# Minibinder recognition of an ArsR family regulator

The target is a putative ArsR family transcriptional regulator from Verrucomicrobiota, possibly a single domain of it. Its site combines a helical surface near the N-terminus with a strand and loops near the C-terminus.

Target sequence: MATKKVKADRCVTMLKALADEHRWDIVRTLLAESLSVSQLGERLGMPQPNVSKHLAILRAAGIVVTERVGKEVRGGIAAAFRAELSRNKNRLDLGCCSFDFNAARK

Starting minibinder, 79 residues: SPDLSPEEVRRIGTRILREEYGVTDEEEIRVAAEKLAEIWPNVAEAFREAGEADTVSPETILKIMAVFLRILIEIYRAQ

The predicted pose of the binder on its target:
């Protein structure tokens, strides 16, 4: 059960989490495939400690999940966030606001 | 409540886009500033209800929105 304040807290947290070019690059990459911290660092030219810090922020916002597989930490898009992206093909709904895009042109 | 008007949001948003982020296409600035004004009331209310209205200025909120909007639009257009 979500109160008005709880929804506002989620929205603000998510907005802050996504309003960074590095974190958005990570999200874009993970939308295509699940990757380890080392793979993300290599793909994006980003030091692994920075990747880990950004993943922690995205995890706290409910956008990504991480799990340890052997010696690696792998990141992926949280199922709830992926469902939100696909519910309306050209719209990202944060609860407090929505961003409509003409991305429907594919 | 002392909220920003759509005109004030467009004016501040235009300044941020042009001066802070270096956008030079005037039509792109106008369209983005219009979008900022459209979504501002909902975002401002969310920051207020989260208890952050006293710690985050309207201009800072608009900067966050402008970065987020520009990044999202650029990414979705590239698809």
């Amino acid at each position: 059960m979500a109160t008005k304040k709880v929804k506002a807290d989620r929205c603000v947290t998510m907005l802050k989490a996504l309003a960074d070019e590095h974190r958005w690059d990570i999200v874009r990459t993970l939308l295509a495939e699940s990757l380890s911290v080392s793979q993300l660092g290599e793909r994006l030219g980003m030091p692994q400690p920075n990747v880990s810090k950004h993943l922690a922020i995205l995890r706290a916002a409910g956008i990504v999940v991480t799990e340890r597989v052997g010696k690696e930490v792998r990141g992926g898009i949280a199922a709830a966030f992926r469902a939100e992206l696909s519910r309306n093909k050209n719209r990202l709904d944060l609860g407090c606001c929505s961003f409509d895009f003409n991305a429907a042109r594919k | 409540s002392p909220d920003l008007s759509p005109e004030e949001v467009r004016r501040i948003g235009t300044r941020i886009l042009r001066e802070e982020y270096g956008v030079t296409d005037e039509e792109e600035i106008r369209v983005a500033a219009e979008k900022l004004a459209e979504i501002w009331p909902n975002v401002a209310e969310a920051f207020r209800e989260a208890g952050e209205a006293d710690t985050v200025s309207p201009e800072t909120i608009l900067k966050i929105m402008a970065v987020f909007l520009r990044i999202l639009i650029e990414i979705y257009r590239a698809q």

All structures and changes in binding were computed, and none was confirmed by measurement.

At the start, binder helix 2 lay along target K4, A8, D9, V12, L15 and K16 and reached C96, C97 and F99. Helix 3 covered a largely hydrophobic surface that included target L15, L18, A19, W24, F99 and F101. Between the helices, binder E52 formed a salt bridge with target K16. Each variant carried edits to the binder and was compared with the baseline, the best design up to that point.

## 1. N42→H/A46→I/A50→K

The probable effect of N42→H/A46→I/A50→K was a severe impairment of binding. Binder A46 had nestled against target A8 and C96, and A50 against A8 and D9, while N42 only grazed C96. With all three enlarged, no reliable placement emerged. Crowding between closely apposed helices was a plausible cause. The baseline stood.

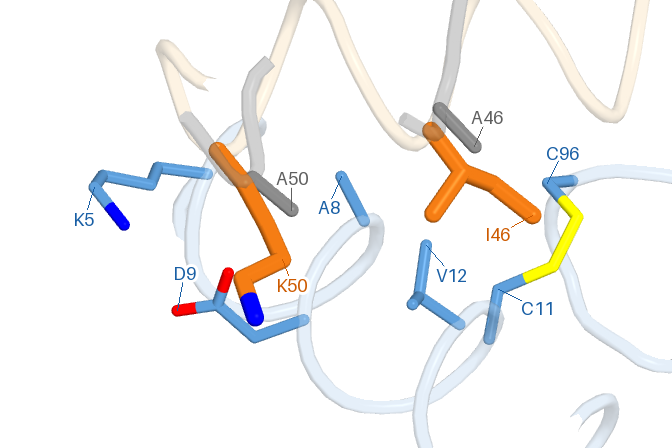
A46→I and A50→K, laid onto the earlier pose near target A8, D9 and C96, with old side chains gray, new ones orange and target residues blue. Here and below, any dashes link polar atoms that lie close in one sampled model; some don't hold up in repeat predictions, and the text doesn't count them.

## 2. E49→R/A50→R/L72→M

With E49→R/A50→R/L72→M, the interaction was predicted to be undermined. Charge reversal at binder position 49 removed a salt bridge to target K4. R50 paired with target D9 but also approached the like charge of K16. In helix 3, M72 kept target F101 while exchanging W24 and F99 for L85, R91 and L92. The binder shifted, and its I75 left target W24 and R28. The new ion pair apparently did not repay these losses.

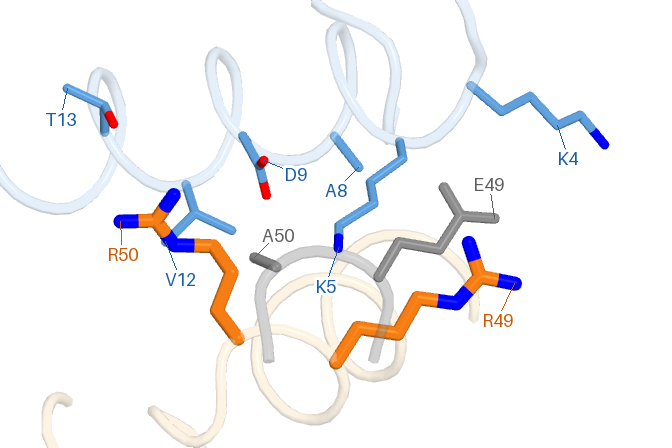
A50→R and E49→R beside target K4, A8, D9 and V12.

## 3. K35→M/A46→G

Predicted affinity for K35→M/A46→G fell far below the baseline, and the complex could not be modelled with confidence. Binder K35 had only brushed target S98 and D100. Glycine at 46 removed the methyl group facing target A8 and C96, and it generally destabilizes helices. That made it a reasonable suspect, although the edits were not separated.

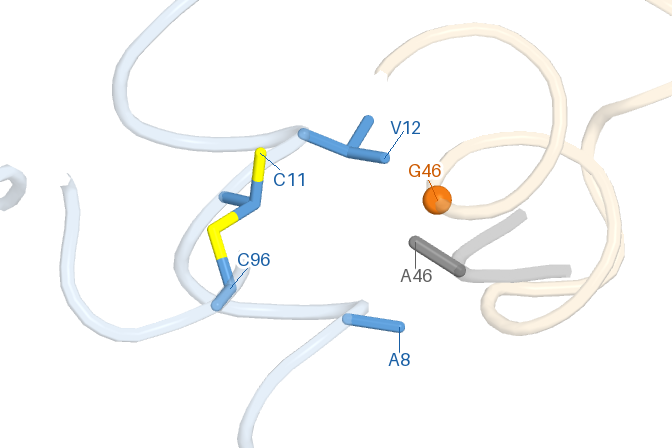
A46→G opposite target A8, C11, V12 and C96.

## 4. K35→E/N42→S/F47→D

K35→E/N42→S/F47→D amounted to a large predicted loss for binding, with no dependable pose. Binder K35 and N42 had been peripheral, but F47 had covered target V12, L15 and K16. Aspartate there would replace a broad nonpolar surface with a charge that is costly to bury. E35 might also have repelled target D100.

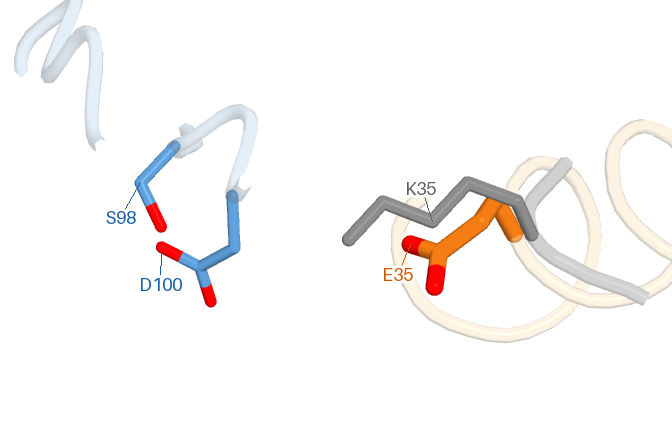
K35→E, laid onto the earlier pose beside target S98 and D100.

## 5. E52→R/F68→L/I75→S

Variant E52→R/F68→L/I75→S showed a loss in computed affinity. Binder R52 bridged to target D9 and touched V12, but now presented a positive charge to K16, its former partner. L68 retained target L15, L18, A19 and F99, losing only L94. The small, polar S75 scarcely reached target W24 and R28. Binder K35 gained a salt bridge to target D100, yet the variant was discarded, with no single edit identifiable as the cause.

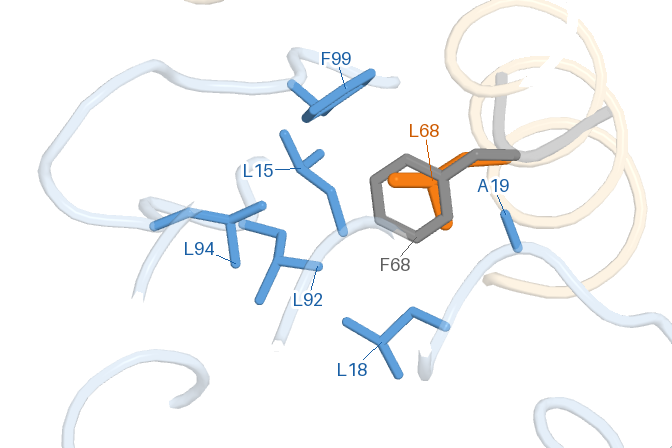
F68→L among target L15, L18, A19, L94 and F99.

## 6. F47→P/L72→V

F47→P/L72→V probably impaired binding severely, and its placement was unresolved. Proline removed the binder's aromatic cover over target V12, L15 and K16 and was likely to distort helix 2. Valine shortened the side chain that had reached target W24, F99 and F101. Both helices thus gave up hydrophobic bulk at once.

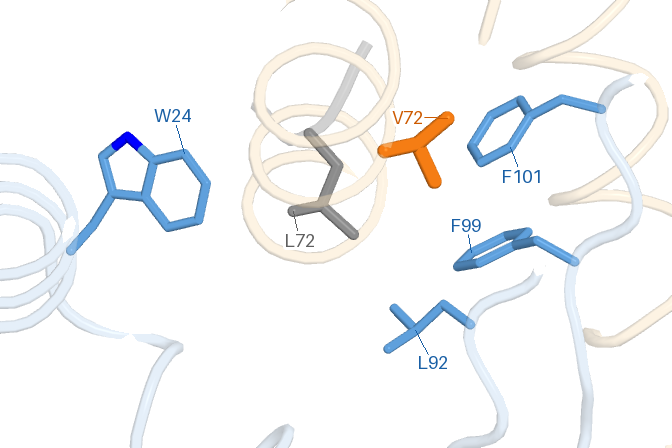
L72→V facing target W24, L92, F99 and F101.

## 7. V67→L

V67→L left the predicted interaction essentially undisturbed. The longer binder side chain moved from target A19 to W24. Binder A50 picked up target V12, while I75 lost W24 and R28. Contacts seemed to have been redistributed without net benefit, and the starting design remained the baseline.

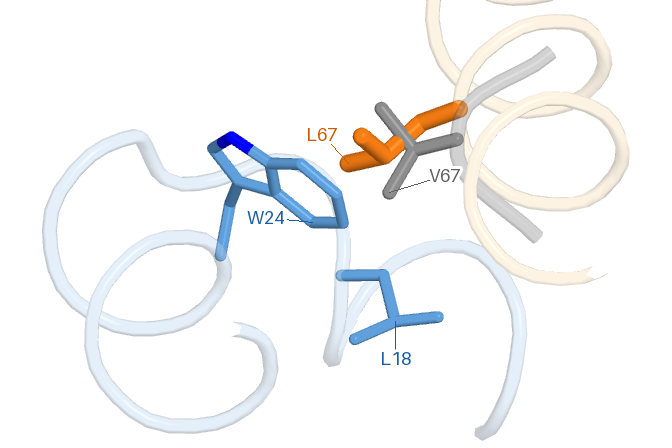
V67→L near target L18 and W24, with the old binder laid onto the new pose.

## 8. I75→K/Y76→M

Predicted affinity for I75→K/Y76→M improved on the baseline. Binder K75 gave up target W24 and lay against R28, despite their like charges. M76 lost the tyrosine's contact with target F101 and only skimmed D100 and R105. Elsewhere, binder N42 settled against target C96, and E74 came near the similarly charged target E21. These contacts did not explain the gain. Both edits entered the new baseline.

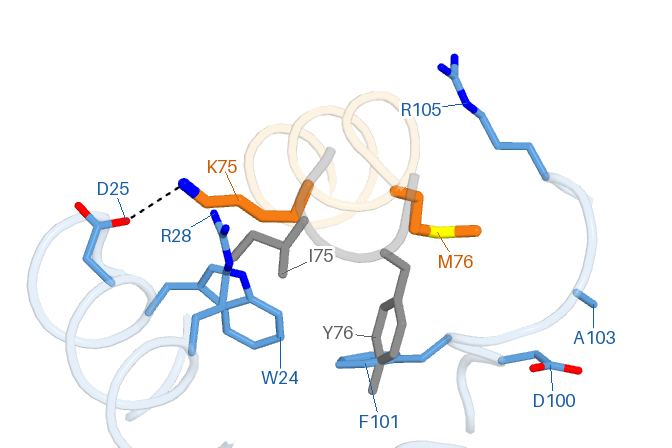
I75→K and Y76→M near target W24, R28, D100, F101 and R105.

## 9. E52→H/I64→A

E52→H/I64→A was a predicted loss for binding. Histidine touched target V12 and K16 but did not preserve the salt bridge. Binder I64 had rested on target L15, and the smaller alanine reached L18 and A19 as well in a shifted pose. Binder Y21 met target W24, while N42, A46 and V67 lost target C96, C11 and A19, respectively. The rearrangement apparently made a poor substitute for the ion pair and the larger side chain.

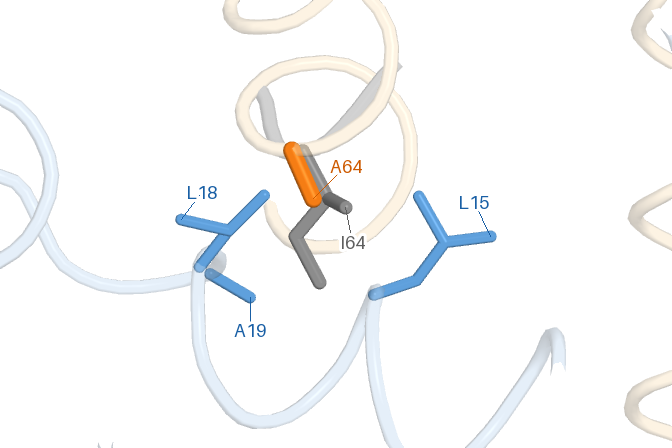
I64→A against target L15, L18 and A19, with the old binder laid onto the new pose.

## 10. I39→Y/A50→I/E52→D

Variant I39→Y/A50→I/E52→D showed a large loss in computed affinity. Binder Y39 left target C97 for S98 and F99, hydrogen bonding to the backbone of S98 and D100. I50 added target V12 but lost the alanine's backbone hydrogen bond to K5. The shorter D52 still paired with target K16. The pose shifted, separating binder N42 from target C96 and binder F68 from target A19. Added bulk on helix 2 may have disturbed the fit, whatever new bonds it offered.

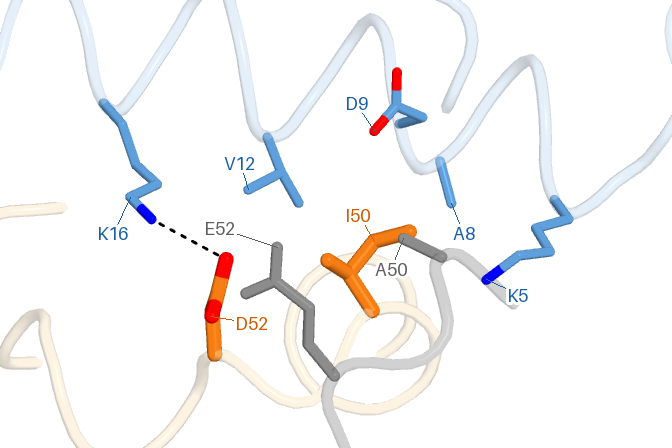
A50→I and E52→D beside target K5, A8, D9, V12 and K16.

## 11. A50→Y/I71→T

The probable effect of A50→Y/I71→T was a major impairment. Binder Y50 lay against target D9 and V12, giving up A8 and the hydrogen bond to K5. I71 had covered target D20, E21 and W24, whereas threonine made only glancing contact with W24 and R28. The binder again moved, and its F68 lost target A19. The result suggested too much bulk at 50, too little at 71, or both.

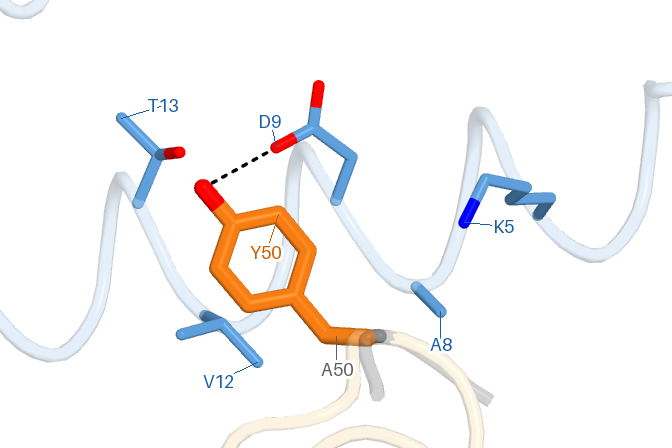
A50→Y opposite target K5, A8, D9 and V12.

## 12. A46→G/E49→P

With A46→G/E49→P, the interaction was predicted to be badly undermined, and no trustworthy pose remained. In the baseline, binder A46 met target A8 and C11, and E49 met K4 and A8. Glycine adds flexibility and proline lacks a backbone NH, so together they could have unravelled this stretch of helix 2.

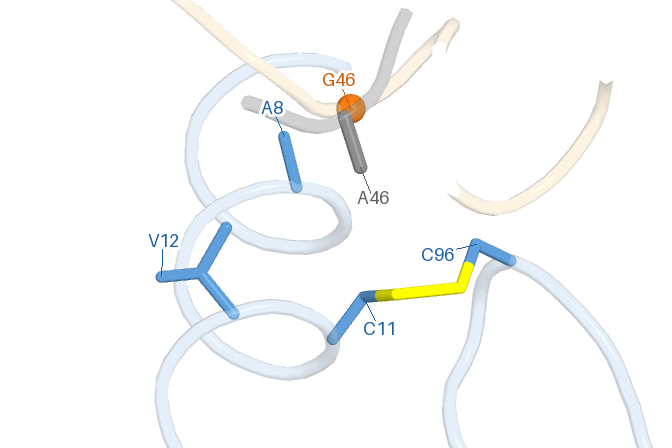
A46→G, laid onto the earlier pose near target A8, C11, V12 and C96.

## 13. V67→Q

Predicted affinity for V67→Q rose above the baseline. Glutamine kept the contact with target A19. Binder I64 gained target K16, I71 gained target A19, and K75 was relieved of its like-charge approach to target R28. Since leucine had been neutral here, size alone seemed insufficient. A polar, helix-favoring residue may have suited this edge and let its neighbors settle. Q67 was carried forward.

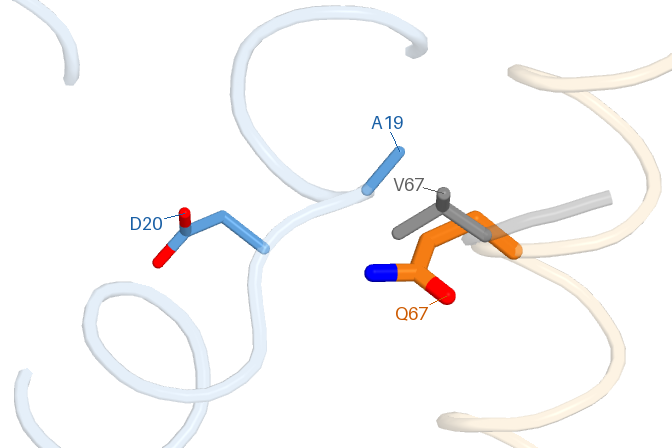
V67→Q beside target A19 and D20.

## 14. A46→F/E49→D

A46→F/E49→D was a heavy predicted loss for binding, without a credible placement. Binder A46 had fitted among target A8, C11 and C96, a space probably too tight for a phenyl ring. Aspartate preserved the charge at 49 but shortened its reach toward target K4, the glutamate's salt-bridge partner.

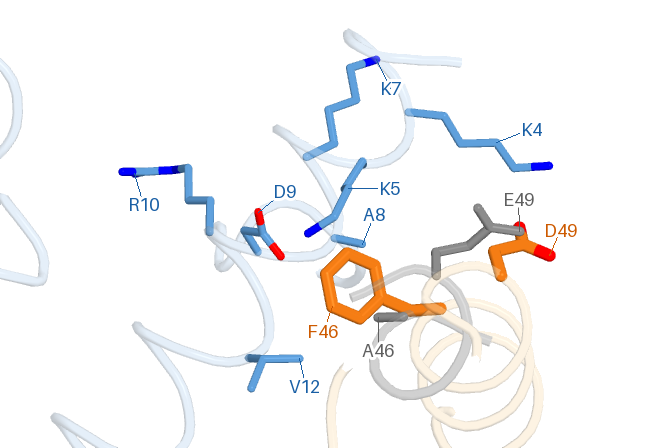
A46→F and E49→D, laid onto the earlier pose near target K4, A8 and V12.

## 15. F47→A/F68→Y/K75→R

Variant F47→A/F68→Y/K75→R showed a steep loss in computed affinity, and its pose was uncertain. Alanine removed the binder ring that had rested on target V12. Tyrosine at 68 would bring a hydroxyl among target L15, L18, A19, L92, L94 and F99, a poor setting for a polar group. Binder K75 had by now paired with target D25 and formed a backbone hydrogen bond with R28. Arginine kept its charge, so the other edits seemed likelier causes.

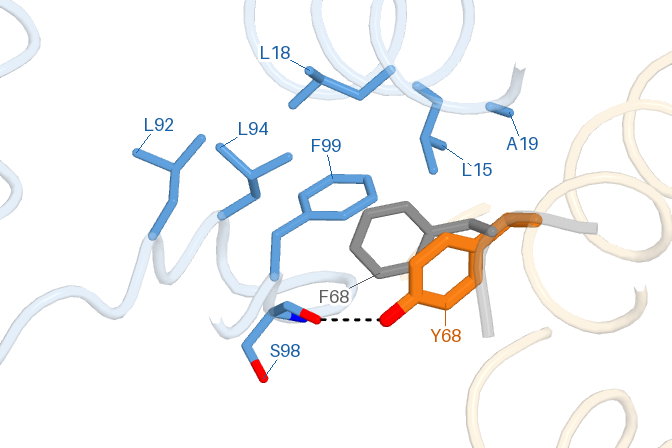
F68→Y among target L15, L18, A19, L92, L94 and F99.

## 16. A78→R

A78→R probably made no difference to binding. Neither side chain, near the end of binder helix 3, engaged the target steadily. Binder I64 lost target K16 without evident cost, and the baseline was retained.

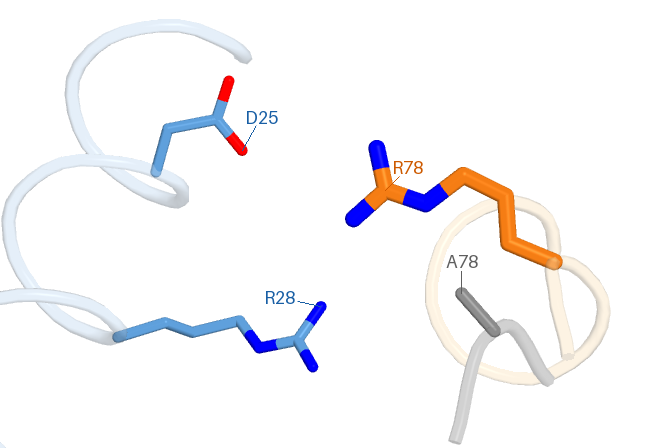
A78→R with target D25 and R28.

## 17. E27→A/F68→L/K75→I

With E27→A/F68→L/K75→I, the interaction was predicted to be strongly reinforced. Binder position 27 had no steady target contact before or after. L68 kept most of the phenylalanine's hydrophobic partners, trading target L94 for W24. The restored I75 exchanged lysine's polar bonds for packing against target W24 and R28. Along helix 2, binder V31, K35 and N42 gained target A103, D100 and C97, respectively, while K35, V43 and A46 lost target F99, L15 and A8.

Better nonpolar coverage of target W24 was a plausible explanation, though no edit was isolated. F68→L had also appeared in variant 5, alongside R52 and S75, so its value may have depended on its company. All three edits were kept.

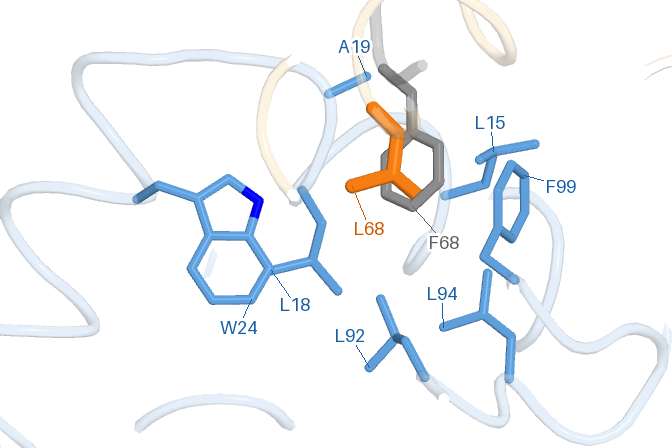
F68→L among target L15, L18, A19, W24, L92 and F99.

## The resulting design

Variant 17 was the best overall, with a confidently modelled interface and far better predicted binding than the start. Its net edits were E27→A/V67→Q/F68→L/Y76→M.

Final sequence: SPDLSPEEVRRIGTRILREEYGVTDEAEIRVAAEKLAEIWPNVAEAFREAGEADTVSPETILKIMAQLLRILIEIMRAQ

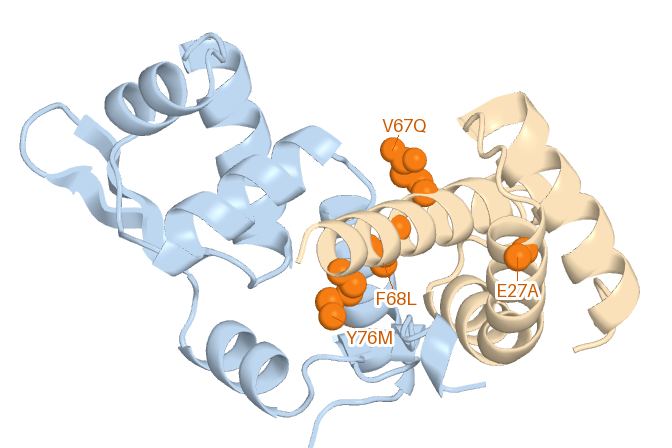
The final complex, with the target pale blue, the binder pale orange and side chains that differ from the start as orange spheres.

## What the target wants

The predictions favored a continuous nonpolar face on binder helix 3. I64, L68, L69, I71, L72, I75 and M76 together covered target L15, L18, A19, W24, L92, F99 and F101. At its edge, glutamine was preferred at binder position 67, and binder R70 paired with target E21.

On helix 2, they favored alanine at 46 and 50, close against the target, and phenylalanine at 47 over target V12, L15 and K16. Binder I39 and V43 met target F99 and C97. In the loop, binder E52 supplied a negative charge for target K16.

The predictions disfavored variants with bulk at 46 or 50, glycine or proline in helix 2, loss of the ring at 47, or replacement of E49 or E52. The same held for smaller side chains at 64, 71 or 72, and for tyrosine at 68. Most of these edits came in combinations, so their individual costs remained inferences.